Interviewer: The target is a Single Cache domain-containing protein from Janthinobacterium.

Target sequence: MRAVTWALALWLALLGGAAHGAGRGSAAEAQAMVGKAVLYLQQHGRQKALEEFNRPQGQFRDRDLYLAVFDLQGNGLAHLNPRLVGKATGDIRDADGKAIFQAQRALALEKGRGWVDYKWPNPQSGKVEQKSTWLEKSGDLIIMCGIYQ

Starting minibinder: SLPKAILKAITAFYLIVIVNPDISDDKVVKKGKEVLKAARKYKKEGGSEKSRKKLIKLLSELIKIFKKIVDDDHKIQPELLEVLKIVKKELE

Designer: All structures and changes in binding here are computed, not measured.

Interviewer: What does I86A do in the binder's fourth helix?

Designer: Predicted binding is essentially unchanged, so the parent stays. Alanine touches the target's Ala7 just as isoleucine does, suggesting the extra bulk adds little.

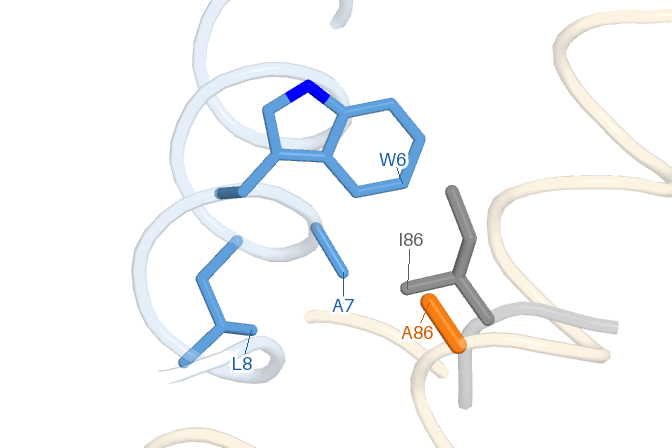
I86A near the target's Trp6, Ala7 and Leu8, with the old side chain gray, the new one orange and target residues blue, as in all close-ups. In every panel, a dashed line is a polar contact in that particular model; the discussion ignores those that don't recur across predictions.

Interviewer: And L15E in the first helix, with E79T in the fourth?

Designer: Predicted affinity decreases sharply, and the variant cannot be placed reliably. The binder's Leu15 rests against the target's Asp94, Trp120 and Pro121, while its Glu79 has no lasting contact. Burying a negative charge beside an aspartate is the likelier problem, though neither substitution is isolated.

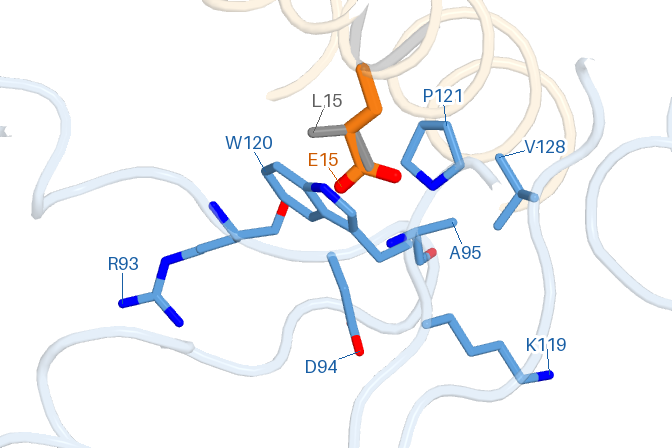
L15E, overlaid on the parent's pose, near the target's Asp94, Trp120 and Pro121.

Interviewer: What about D25E in a loop, with V83F in the fourth helix?

Designer: Predicted binding is weaker. Either acid at 25 only grazes the target's Arg83, while phenylalanine reaches its Trp11, which valine does not. The binder's Ile23 and Val29 gain contacts with Arg83, but its Pro21 and Ser24 lose theirs with the target's Asn81, possibly a poor trade.

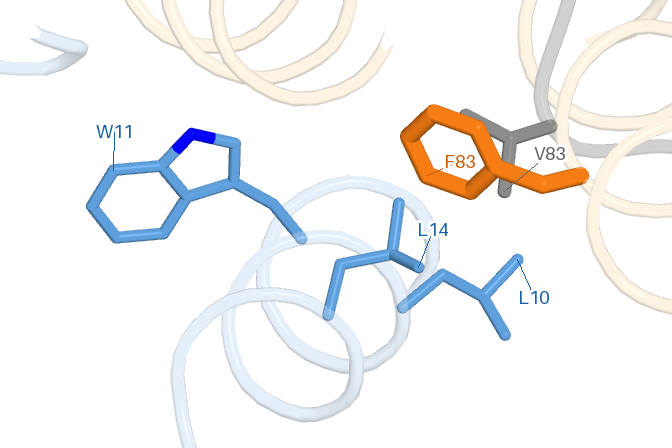
V83F beside the target's Leu10, Trp11 and Leu14.

Interviewer: How does V19W fare in the first helix?

Designer: Predicted affinity is far lower. Valine sits against the target's Trp120 and Pro121; tryptophan keeps both and also reaches Tyr66, His79 and Leu80. The added contacts may reflect crowding in a space suited to a small side chain.

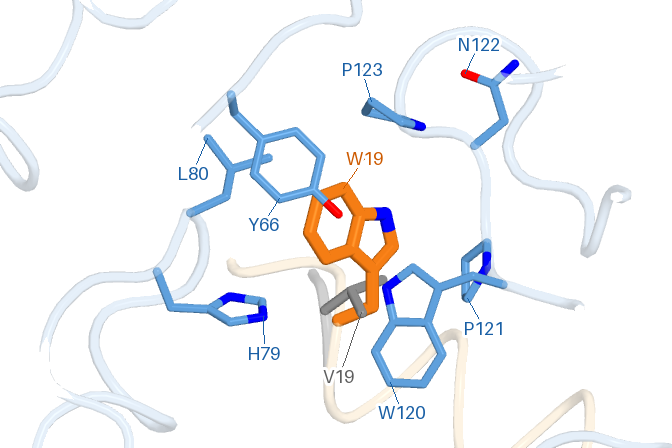
V19W among the target's Tyr66, His79, Leu80, Trp120 and Pro121.

Interviewer: Suppose L15I accompanies V83F.

Designer: That weakens predicted binding. Isoleucine keeps the target's Trp120 and Pro121 but exchanges Asp94 for Val128, and phenylalanine again meets Trp11. Both pairs containing V83F lose ground, which casts suspicion on it, but isoleucine's earlier branching could also fit less well.

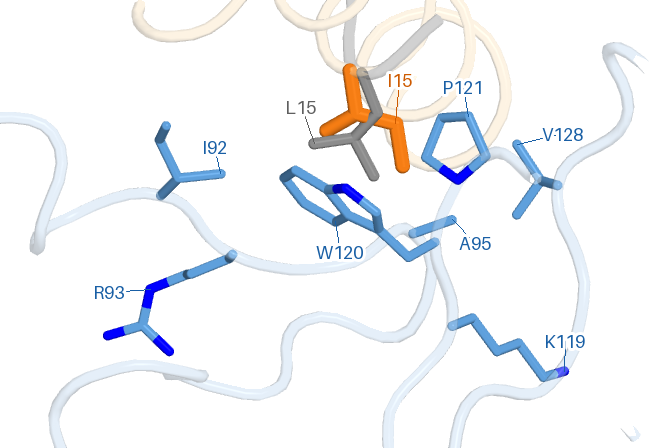
L15I near the target's Trp120, Pro121 and Val128.

Interviewer: What happens with A12E in the first helix and R40E in the second?

Designer: Predicted affinity increases, and this becomes the parent. Alanine touches the target's Leu15; the longer glutamate also reaches Ala95 and Val128. Position 40 skims the target's Arg93 either way, but reversing its charge may relieve repulsion. The binder's Lys8 also gains the target's Leu12, while approaching the like-charged Lys119. Either substitution could be responsible.

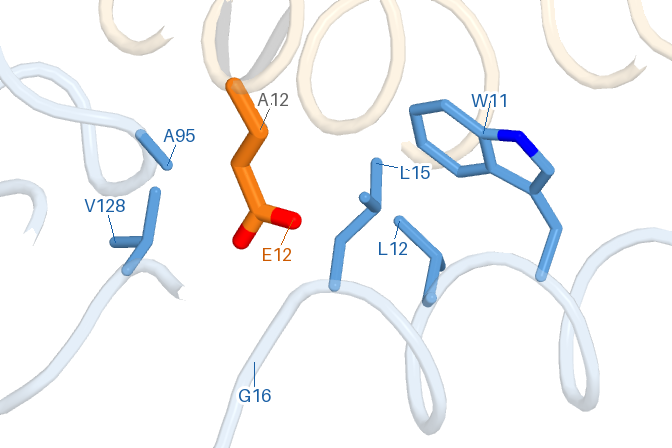
A12E near the target's Leu15, Ala95 and Val128.

Interviewer: Next comes A5E in the first helix, with N20F in the loop after it.

Designer: Predicted affinity holds about level, so neither is kept. Glutamate adds the target's Leu12 to alanine's Leu8 contact. Asparagine only brushes the target's Asn81, whereas phenylalanine spreads over Leu80, Pro121, Asn122, Pro123 and Gly126. The contacts don't explain why this brings no gain.

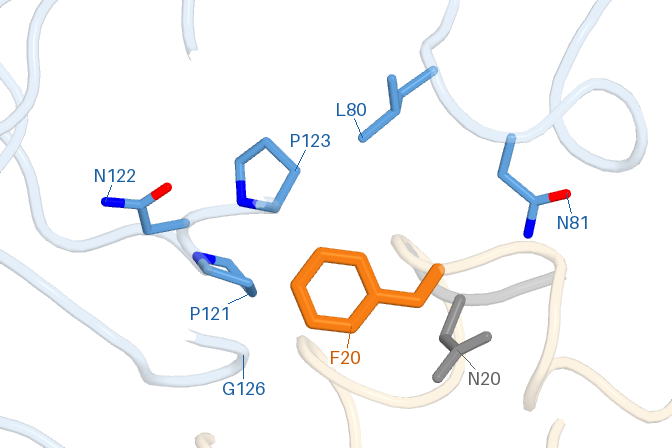
N20F beside the target's Leu80, Pro121, Pro123 and Gly126.

Interviewer: And A9V in the first helix, with P21M in that loop?

Designer: Predicted binding is weaker. Valine firms up alanine's faint contacts with the target's Leu8 and Leu12. Methionine keeps the target's Asn81 and adds Pro82, but loses proline's backbone hydrogen bond to Arg83. Removing proline may also loosen the loop.

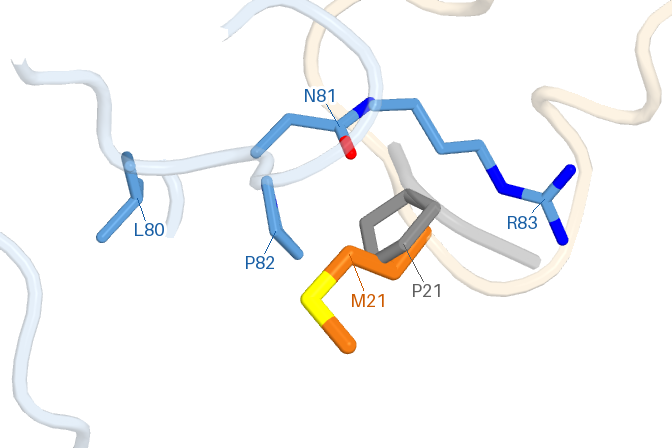
P21M near the target's Asn81, Pro82 and Arg83.

Interviewer: What does L7K do in the first helix?

Designer: It lowers predicted affinity drastically. Neither side chain holds a target contact, so the interface offers no explanation. Leucine may support the binder's own core, where a charge would be costly.

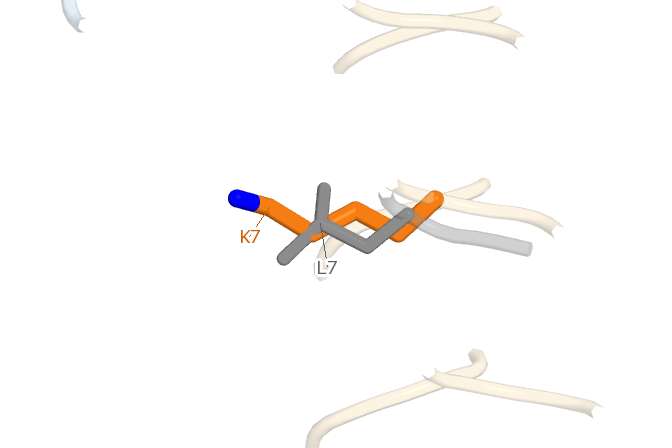
L7K, with no target residue close enough to draw.

Interviewer: How about two aromatics, A9F and N20Y?

Designer: Predicted affinity decreases. Phenylalanine meets the target's Leu8 and Trp11, while tyrosine only grazes Asn81 and Pro123. The binder's Lys8 loses the target's Leu12, and its Glu12 loses the target's Leu15, so the added bulk may displace the first helix.

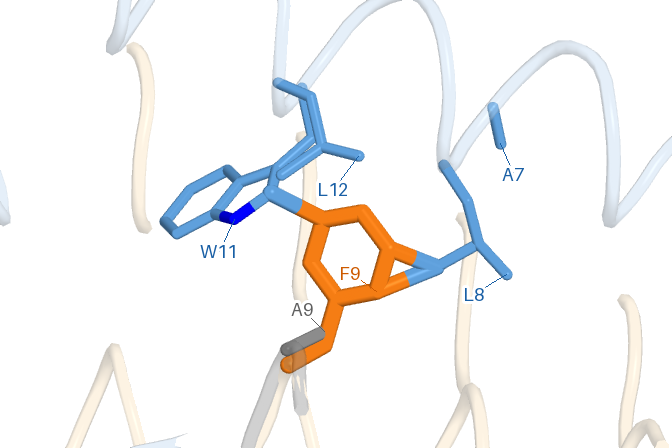
A9F near the target's Leu8, Trp11 and Leu12.

Interviewer: And E40L with I86Q?

Designer: Predicted binding weakens. Leucine gives up glutamate's slight contact with the target's Arg93. Glutamine meets the target's Ala7 and Trp11, where isoleucine only brushes Trp11. However, the binder's Lys8 loses its salt bridge to the target's Asp96, which may outweigh that.

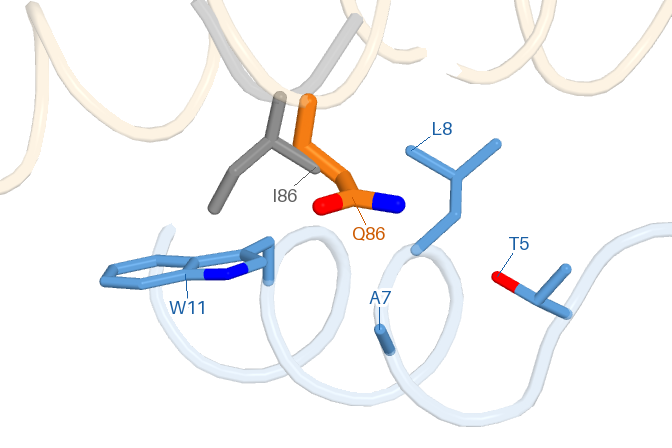
I86Q beside the target's Ala7 and Trp11.

Interviewer: What about N20L alone?

Designer: Predicted binding is stronger, giving a new parent. Instead of skimming the target's Asn81, the side chain lies against Pro121, Pro123 and Gly126, whose nonpolar surfaces plausibly suit leucine. The binder's Pro21 trades its hydrogen bond to the target's Arg83 for contact with Leu80, and its Asp26 forms a salt bridge with Arg83. Since the earlier aromatic substitutions came with partners and brought no gain, greasy bulk alone may not suffice.

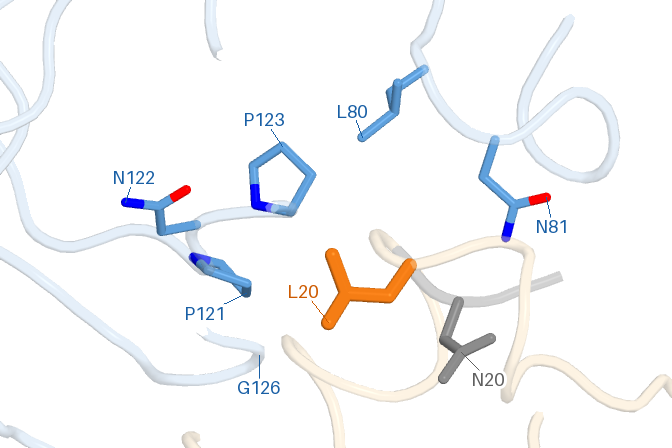
N20L beside the target's Pro121, Pro123 and Gly126.

Interviewer: What follows from E82D and V83A in the fourth helix?

Designer: Predicted affinity hardly moves, and the parent stays. In it, both residues touch the target's Trp11, and valine also reaches its Leu15. Shortening them leaves only alanine grazing Trp11, so these contacts appear dispensable.

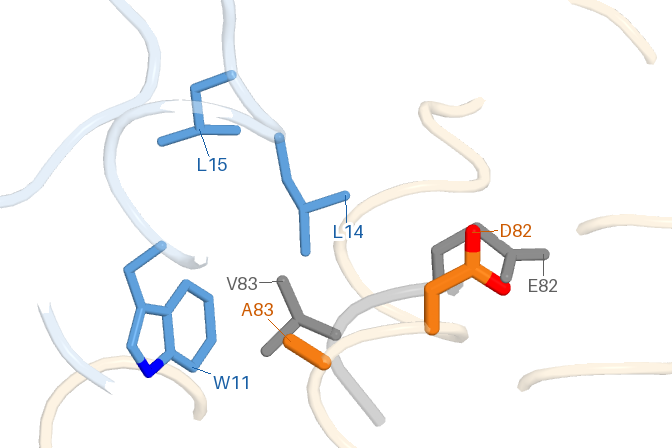
E82D and V83A near the target's Trp11, Leu14 and Leu15.

Interviewer: And S1N, at the binder's tip?

Designer: Predicted binding is much the same, so it isn't kept. Serine lightly touches the target's Ala3 and Val4, and asparagine has no lasting contact; there is apparently little to lose.

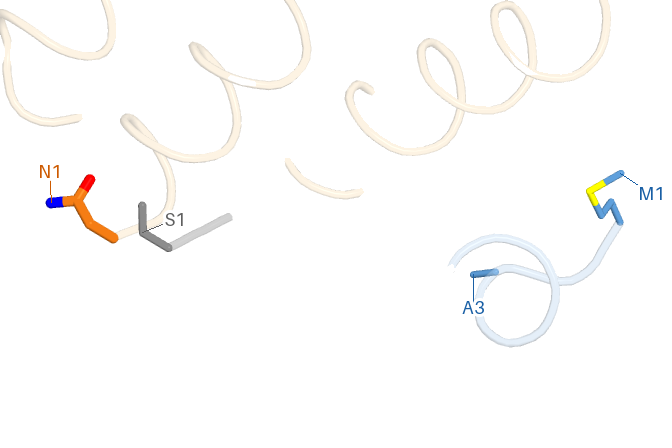
S1N near the target's Met1 and Ala3.

Interviewer: How does I16Q in the first helix fare with V29T in the second?

Designer: Predicted affinity is higher, and both enter the parent. Glutamine retains isoleucine's contacts with the target's Pro121 and Val128 and adds a hydrogen bond to the Gly126 backbone. A few contacts lapse elsewhere, including the binder's Glu12 with the target's Leu15. Neither residue at 29 holds the target, so the new bond is the likelier cause, though unproven.

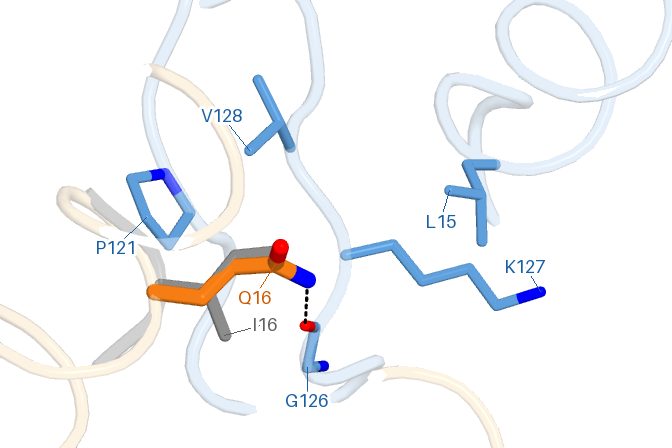
I16Q beside the target's Pro121, Gly126 and Val128.

Interviewer: What about E79Y and E90I in the fourth helix?

Designer: Predicted affinity is lower. Glu79 grazes the target's Trp11, Leu15 and Lys127, and Glu90 touches its Val4; neither replacement keeps contact. The binder's Lys75 and Ile76 also let go of the target's Gln124 backbone and Gly126, respectively, suggesting this side loosens.

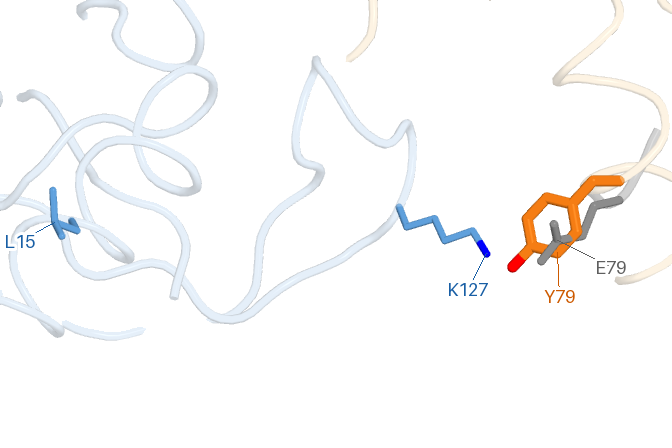
E79Y near the target's Leu15 and Lys127.

Interviewer: And V19I with L20D?

Designer: Predicted binding is far weaker. Isoleucine keeps valine's contacts with the target's Trp120 and Pro121, but aspartate abandons leucine's proline patch and only brushes Asn81. Despite some new contacts elsewhere, the binder's Leu15 loses the target's Asp94, and its Gln16 loses Val128. A charge probably suits that patch poorly, though extra bulk at 19 may contribute.

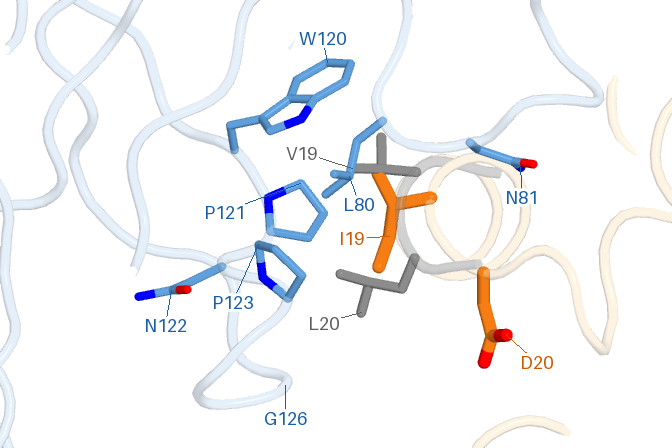
V19I and L20D near the target's Trp120, Pro121, Pro123 and Gly126.

Interviewer: Which design comes out best?

Designer: The parent from the I16Q and V29T step, which also carries A12E, R40E and N20L. Its predicted binding is far stronger than the starting design's, and its modelled interface is confident.

Final sequence: SLPKAILKAITEFYLQVIVLPDISDDKVTKKGKEVLKAAEKYKKEGGSEKSRKKLIKLLSELIKIFKKIVDDDHKIQPELLEVLKIVKKELE

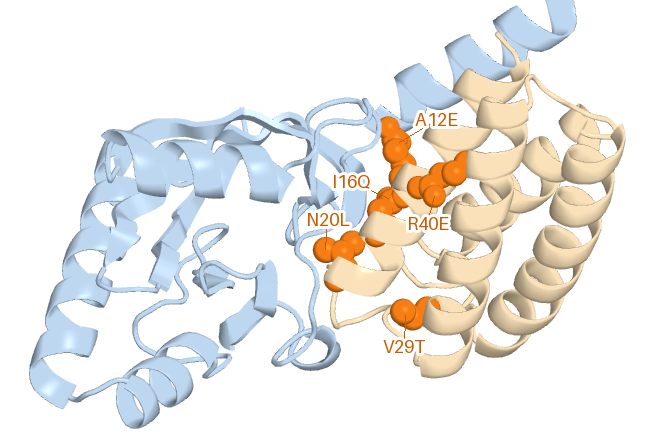
The final complex, with the target pale blue, the binder pale orange and side chains that differ from the start as orange spheres.

Interviewer: What does this target want from a binder?

Designer: The predictions favor a first helix and adjoining loop fitted around the target's Trp120 and Pro121. On the binder, that means leucine at 15, a small hydrophobic residue at 19 and leucine at 20. Glutamine at 16, bonding to the target's backbone, and glutamates at 12 and 40 also look favorable, though each arrives in a pair.

Around that center, the modelled interface has salt bridges from the binder's Lys8 to the target's Asp96 and from its Asp26 to Arg83, while its Ile18, Pro21 and Ser24 hold the target's Asn81. Binder positions 82, 83 and 86 tolerate smaller side chains. The predictions argue against tryptophan at 19 and lysine at 7 and, less certainly, against acids at 15 or 20, added bulk at 9 or 83, and replacing Pro21.